Edits to a minibinder against a DUF86 domain-containing protein

The target is a DUF86 domain-containing protein from Spirochaetaceae.

Target sequence: MHYNGVVQRKIAMLDDQLLQIEKHISSLSYEEFKDNWLLKSGAERALQVAVEIMIDIAERIIALNNAGPAESAAKAMEKLESLEIIKSAEPYRSMVKFRNIIVHEYEEIDPQIMWDLLQNRLDDFRAFRDELDQVK

Starting minibinder sequence: EPNYDDYNPEQKEILDEVREILEKADEPRKAANEAVWEVIEQYDEEDAKKLLKLIQVIALEIKEAQQ

Predicted complex (target, then binder):
Amino acid sequence: MHYNGVVQRKIAMLDDQLLQIEKHISSLSYEEFKDNWLLKSGAERALQVAVEIMIDIAERIIALNNAGPAESAAKAMEKLESLEIIKSAEPYRSMVKFRNIIVHEYEEIDPQIMWDLLQNRLDDFRAFRDELDQVK
Amino acid sequence: EPNYDDYNPEQKEILDEVREILEKADEPRKAANEAVWEVIEQYDEEDAKKLLKLIQVIALEIKEAQQ
């Protein structure tokens, strides 16, 4: 891997964010989570931050390849695919779409959807990091 | 408030299928979450957001009917 120290630092920030989510939120029961507005607000923010770090990494890699900028965060994932940095824009494009959907309207979304993301989809962020580590 | 009549025929077909799936599911909450992610994957942000609003209403109606 030949990314500069800024990209490497962003990858470390992503890893740390995921560890904090797992340690403090994903370890709880749904019953502890569903009625706690502070935990729900914290989970929403933490996932938003994780997605924003992923987007920032993508845009920096695009710039390093003189291929940018992308028209949107979702297009940034498509551009990484076209550069063969990642094998496919999915699931990362869907993660970006989800963040955009929840940013302002989370209050209308059933907390069980957020809970399932916390339990079942954090590995998509790790897959993103792993793909970046494999690129030459 | 989401209104079924505001959806186009293709979207209505998806929503009808989701309702049937949720009505038959042993765990409608888990089934709703699977439907949500399939919609996010297949549609652009605006269409996905519109579909998700009614899917959440459907899921809540089914949950309340089982209480």

All structures and binding outcomes here are computed predictions, not assay measurements.

The first variant, R29M+N33H+A48R, edits helices 2 and 3 of the starting design, which has no reliable placement on the target. It is a weaker predicted binder than its parent, the best design so far. The variant cannot be placed reliably either, so contacts offer no explanation.

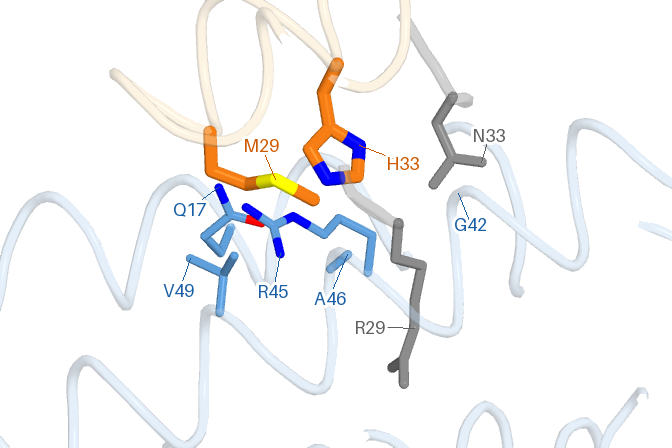
R29M and N33H near target Q17, R45 and V49, with the parent overlaid on the variant's pose and, as in all close-ups, old side chains gray, new ones orange and target residues blue. Dashes in these pictures mark polar contacts in a single prediction; the discussion ignores those that don't recur across predictions.

W37I shrinks an aromatic residue in binder helix 2 that has no assignable contacts. The resulting binder is modelled as about as tight as the parent. Its placement remains uncertain, so the tie says little about the tryptophan's role.

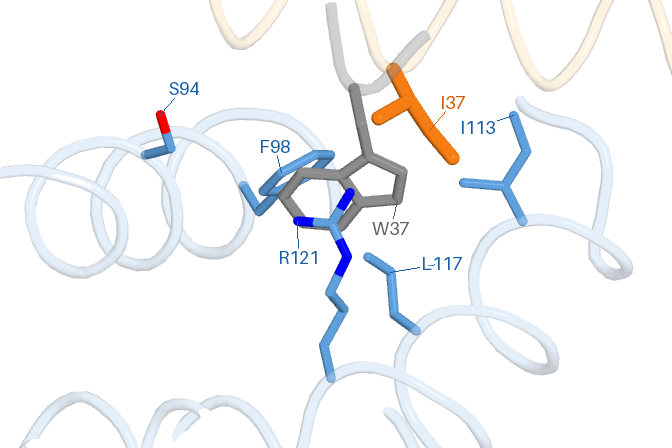
W37I with target S94, F98, L117 and R121.

I40A trims another helix 2 residue with no established target partners. In the modelled complex, the variant binds less favorably than the parent. No dependable pose emerges, and lost hydrophobic surface is only a possible cause.

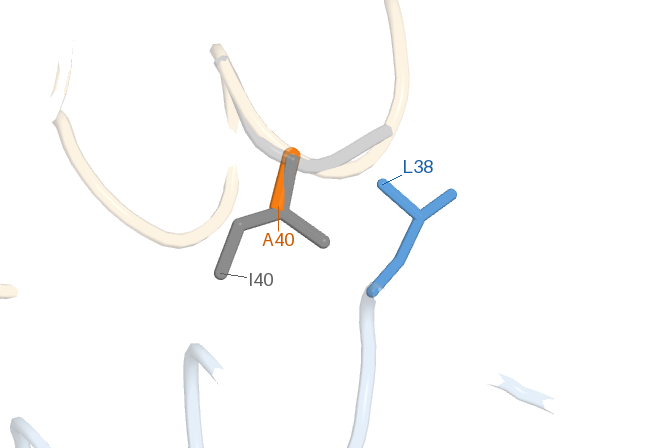
I40A near target L38, with the parent overlaid on the variant's pose.

I40L replaces the same isoleucine with its isomer. The edit outperforms the parent in the predictions and is carried forward. The binder now has a defined pose, with L40 lying against target S94, K97 and F98 and making a backbone hydrogen bond to K97. Since size and hydrophobicity hardly change, side-chain shape probably accounts for the gain.

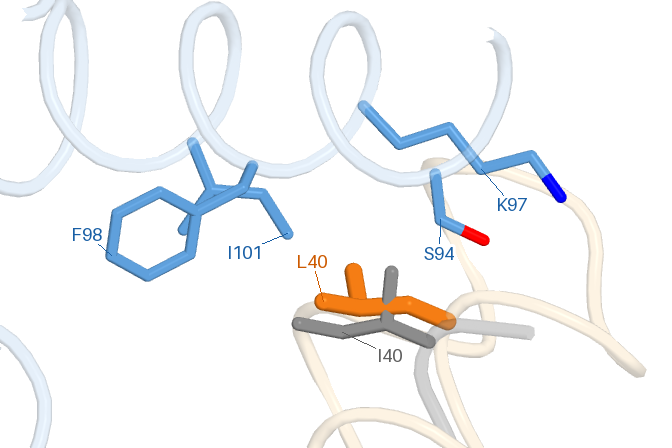
I40L with target S94, K97, F98 and I101.

E1G+N33F+K49A edits the N-terminal loop and helices 2 and 3. Binder E1 has no persistent partner, N33 rests on target D116, and K49 lies against target I101 and E105. The variant is a far weaker predicted binder than the parent. It loses the defined pose, a loss that cannot be assigned to any one edit.

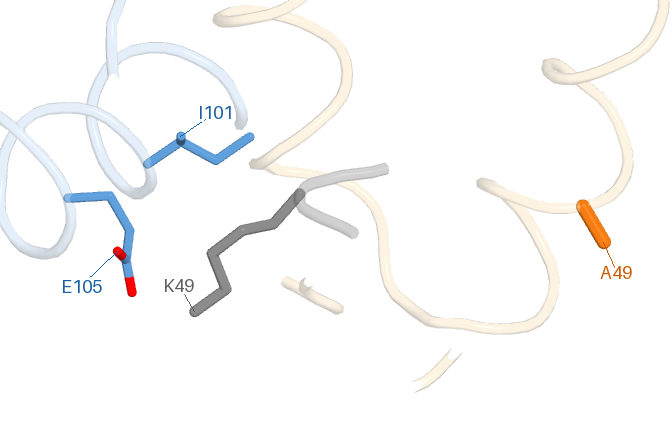
K49A near target I101 and E105, with the variant overlaid on the parent's pose.

K50R keeps the positive charge of a helix 3 residue that makes no lasting contact with the target. The resulting binder is modelled as looser than the parent. The arginine finds no steady partner either, so the contacts leave the decline unexplained.

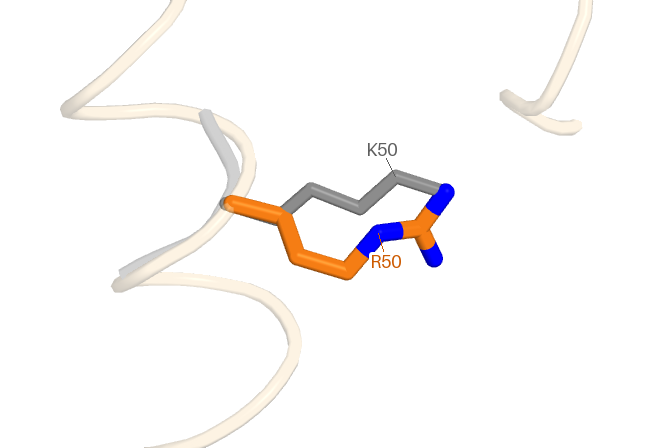
K50R, with no target residue near enough to draw.

E45I+L52V+Q56D alters binder helix 3. E45 touches and hydrogen-bonds to target N100, and L52 grazes target I101. Binder Q56 hydrogen-bonds to the backbone of target E108 and D110 while resting on D110 and I113. In the modelled complex, the variant binds far less favorably than the parent, and its placement becomes uncertain. Isoleucine cannot form side-chain hydrogen bonds, and aspartate brings negative charge toward an acidic target loop. Either could contribute, but the edits are not separated.

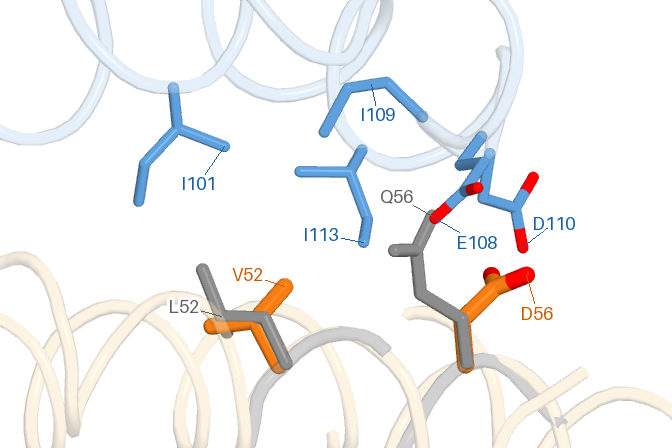
Q56D and L52V near target I101, E108, D110 and I113, with the variant overlaid on the parent's pose.

W37I returns, now in the parent carrying L40, where the tryptophan lies against target S94, F98, L117 and R121. The edit underperforms the parent by a wide predicted margin and leaves no reliable pose. Isoleucine probably cannot cover the surface spanned by the broad indole ring. The earlier tie may simply reflect a parent with no settled interface to lose.

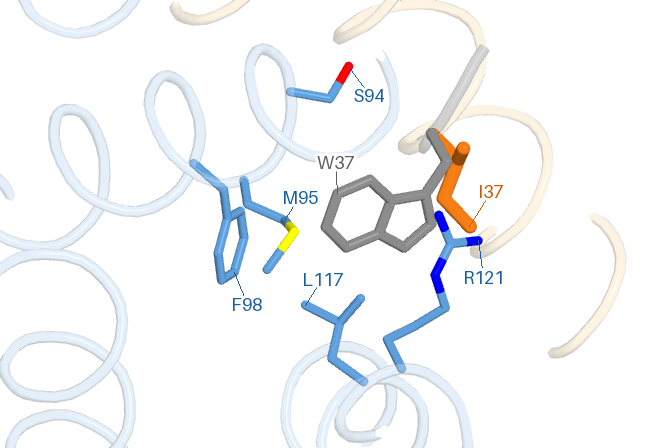
W37I with target S94, M95, F98, L117 and R121.

E45G removes the helix 3 side chain that hydrogen-bonds to target N100. The variant is a far weaker predicted binder than the parent and cannot be placed with confidence. The missing polar contact is a plausible cause, although glycine may also destabilize the start of the helix.

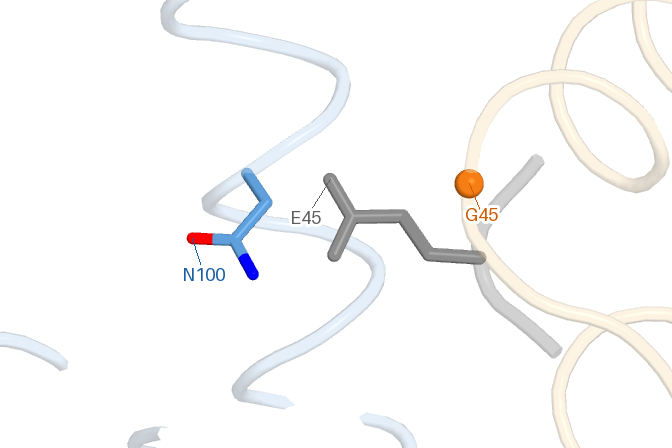
E45G beside target N100.

V18A+N33F+A35I edits binder helices 1 and 2. Neither V18 nor A35 steadily touches the target, while N33 rests on target D116. The resulting binder is modelled as far tighter than the parent, and all three edits are kept. F33 reaches target I113 and L117 as well as D116, and binder R29 gains a hydrogen bond to target Y30. Meanwhile, binder V36 and Q56 lose contact with target I113, and binder W37 with target F98. An aromatic ring covering nonpolar side chains is a plausible source of the gain, but the other edits may adjust the binder's own packing. N33F also appeared in an earlier, unfavorable combination, so it does not guarantee improvement.

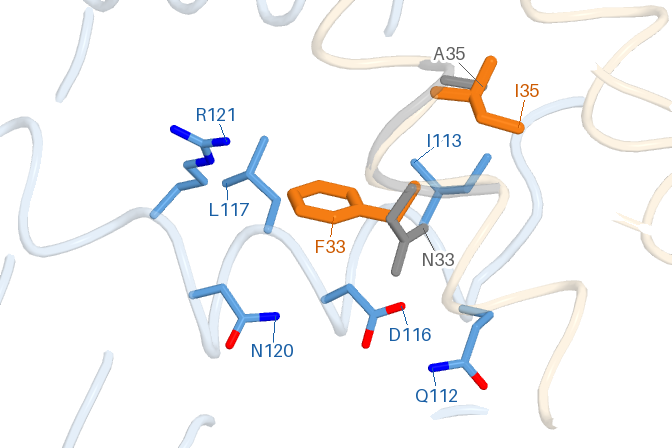
N33F and A35I with target I113, D116, L117 and R121.

E45R reverses the charge of the binder residue that hydrogen-bonds to target N100. In the modelled complex, the variant binds far less favorably than the parent and has no dependable pose. Arginine may be too long to reproduce the bond, and its charge may be unwelcome near target K97. Together with E45G, this suggests a specific role for the glutamate.

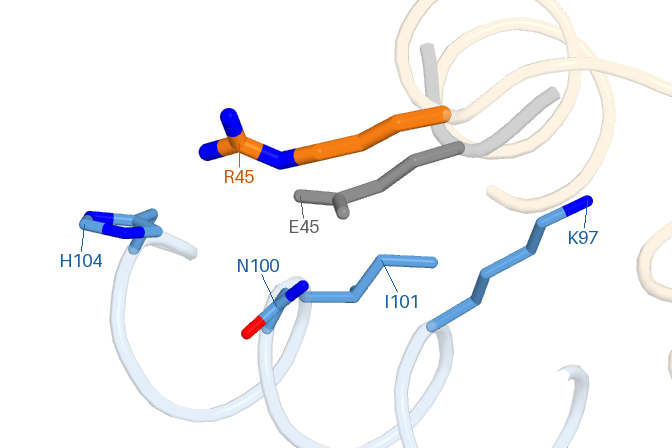
E45R with target K97, N100, I101 and H104.

D44G edits the loop between binder helices 2 and 3, where the aspartate only brushes target K97. The variant falls far behind the parent in predicted binding, and its placement is unresolved. So slight a contact does not readily explain the loss. Glycine may loosen the turn that aligns the helices, or the negative charge may matter near the target lysine.

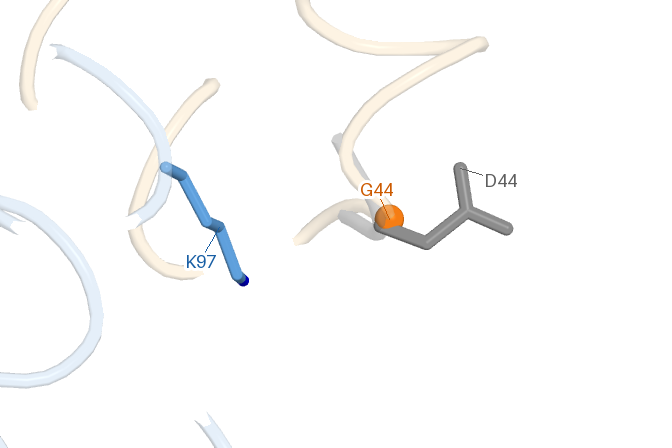
D44G beside target K97.

L40Y enlarges the helix 2 residue that sits against target K97 and F98 and makes a backbone hydrogen bond to K97. The variant is a far weaker predicted binder than the parent. No reliable pose remains, which suggests that tyrosine is too bulky for the space leucine occupies.

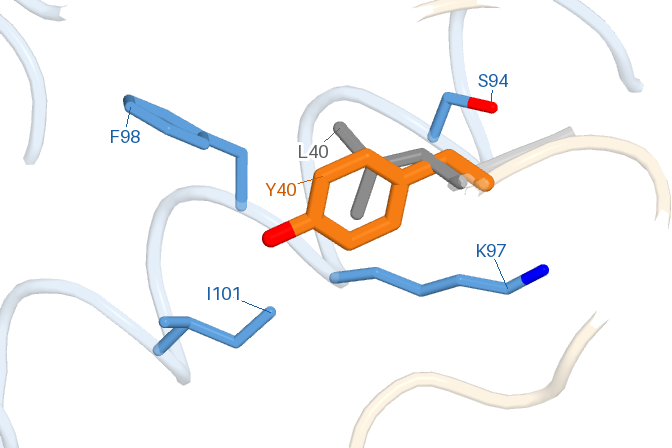
L40Y near target S94, K97, F98 and I101, with the variant overlaid on the parent's pose.

L40V+Y43H+K49A shortens that same leucine and edits the following loop and helix. Binder Y43 makes a backbone hydrogen bond to target K97, while K49 lies against target I101 and E105 and forms a salt bridge with the latter. The resulting binder is modelled as tighter than the parent and replaces it. V40 contacts target S94, K97 and F98, and both V40 and H43 retain their backbone bonds. A49 still touches target I101 but gives up the salt bridge. Binder F33, V36 and W37 all gain contact with target F98, although F33 leaves target I113 and binder E41 loses a backbone bond to target S94. The smaller side chains may let helix 2 settle around target F98, but no single edit can take the credit.

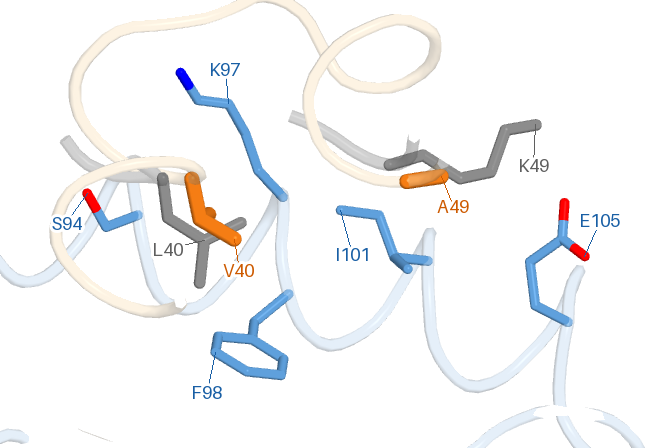
L40V and K49A with target S94, K97, F98, I101 and E105.

F33S removes the binder ring that covers target F98, D116, L117 and R121. In the modelled complex, the variant binds less favorably than the parent. The serine touches target I113 and hydrogen-bonds to D116, and binder K30 picks up target Q112. However, binder V36 and L52 lose target F98 and I113, respectively, and binder K53 loses its salt bridge to target E108. This single edit supports a contribution from the phenylalanine, whose nonpolar packing appears to be worth more than the new hydrogen bond.

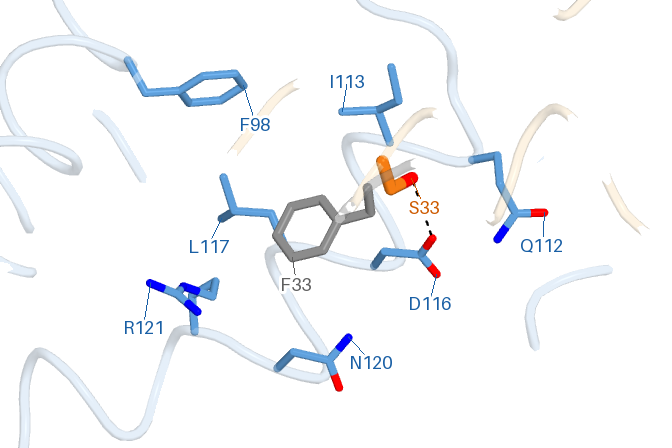
F33S with target F98, I113, D116, L117 and R121.

V40A trims the binder side chain nestled against target S94, K97 and F98. The edit greatly underperforms the parent in the predictions. Alanine keeps the backbone hydrogen bond to target K97 but loses the packing, and binder L52 and Q56 both come away from target I113. The backbone bond thus seems insufficient without a side chain that fills the site.

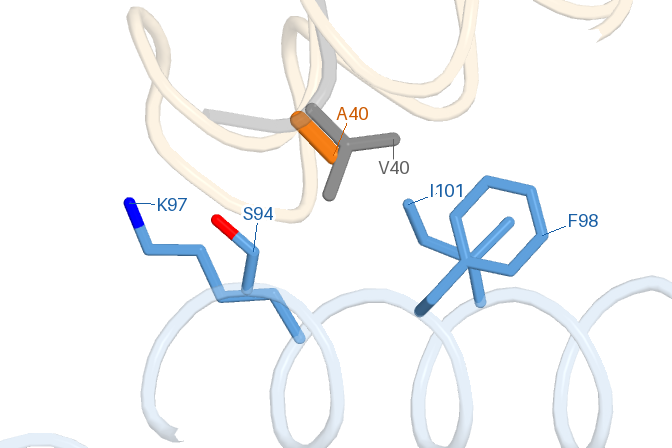
V40A with target S94, K97, F98 and I101.

F33S+V40Y+E45Y edits binder helices 2 and 3. F33 covers target F98, D116, L117 and R121, V40 meets target S94, K97 and F98, and E45 touches target K97 and hydrogen-bonds to N100. The variant is a far weaker predicted binder than the parent. S33 contacts target I113 and L117, while Y40 keeps its backbone bond but shifts to target I101. Y45 lies against target N100 and H104 and hydrogen-bonds to E105. Contacts also rearrange elsewhere, and binder positions 33, 36 and 40 all lose target F98. The new contacts apparently fail to compensate, though each edit's share is unknown.

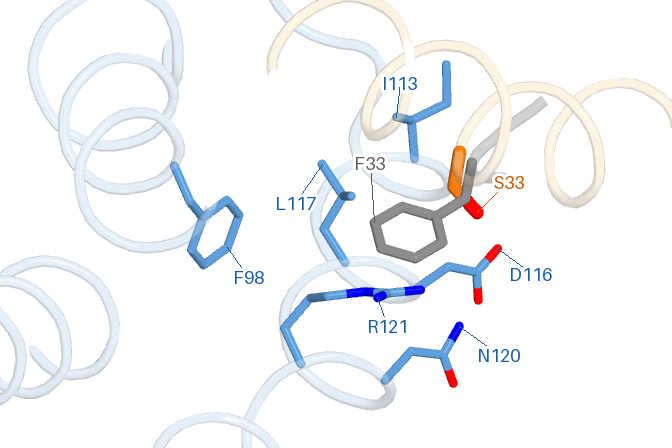
F33S with target F98, I113, D116, L117 and N120.

The best design overall carries V18A+N33F+A35I+I40V+Y43H+K49A relative to the start. It is predicted to bind far better than the starting design, with a confidently modelled interface.

Final sequence: EPNYDDYNPEQKEILDEAREILEKADEPRKAAFEIVWEVVEQHDEEDAAKLLKLIQVIALEIKEAQQ

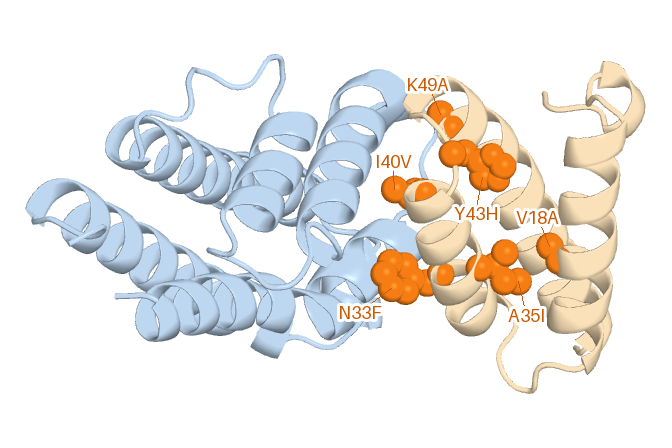
The whole final complex, with the target pale blue, the binder pale orange and side chains that differ from the start shown as orange spheres.

The predictions favor a binder whose helix 2 presents a hydrophobic face to target F98 and its neighbors S94, K97, L117 and R121. That face has phenylalanine at 33 and tryptophan at 37, with V36 alongside. Binder position 40 favors a medium aliphatic side chain, valine or leucine. Alanine appears too small and tyrosine too large, while isoleucine trails leucine in the starting background.

Around this face, the predictions favor keeping binder E45 against target N100, D44 in the connecting loop, and the backbone hydrogen bonds to target K97. Binder Q56 bonds to the backbone of target E108 and D110, and L52 covers target I109 and I113, though neither is tested alone. Binder R29 and K53 pair with acidic target residues, whereas position 49 can do without its salt bridge in the final combination. The changes to avoid, as modelled, are shrinking the aromatics at binder positions 33 and 37, underfilling or overfilling 40, placing glycine at 44 or 45, and reversing the charge at 45.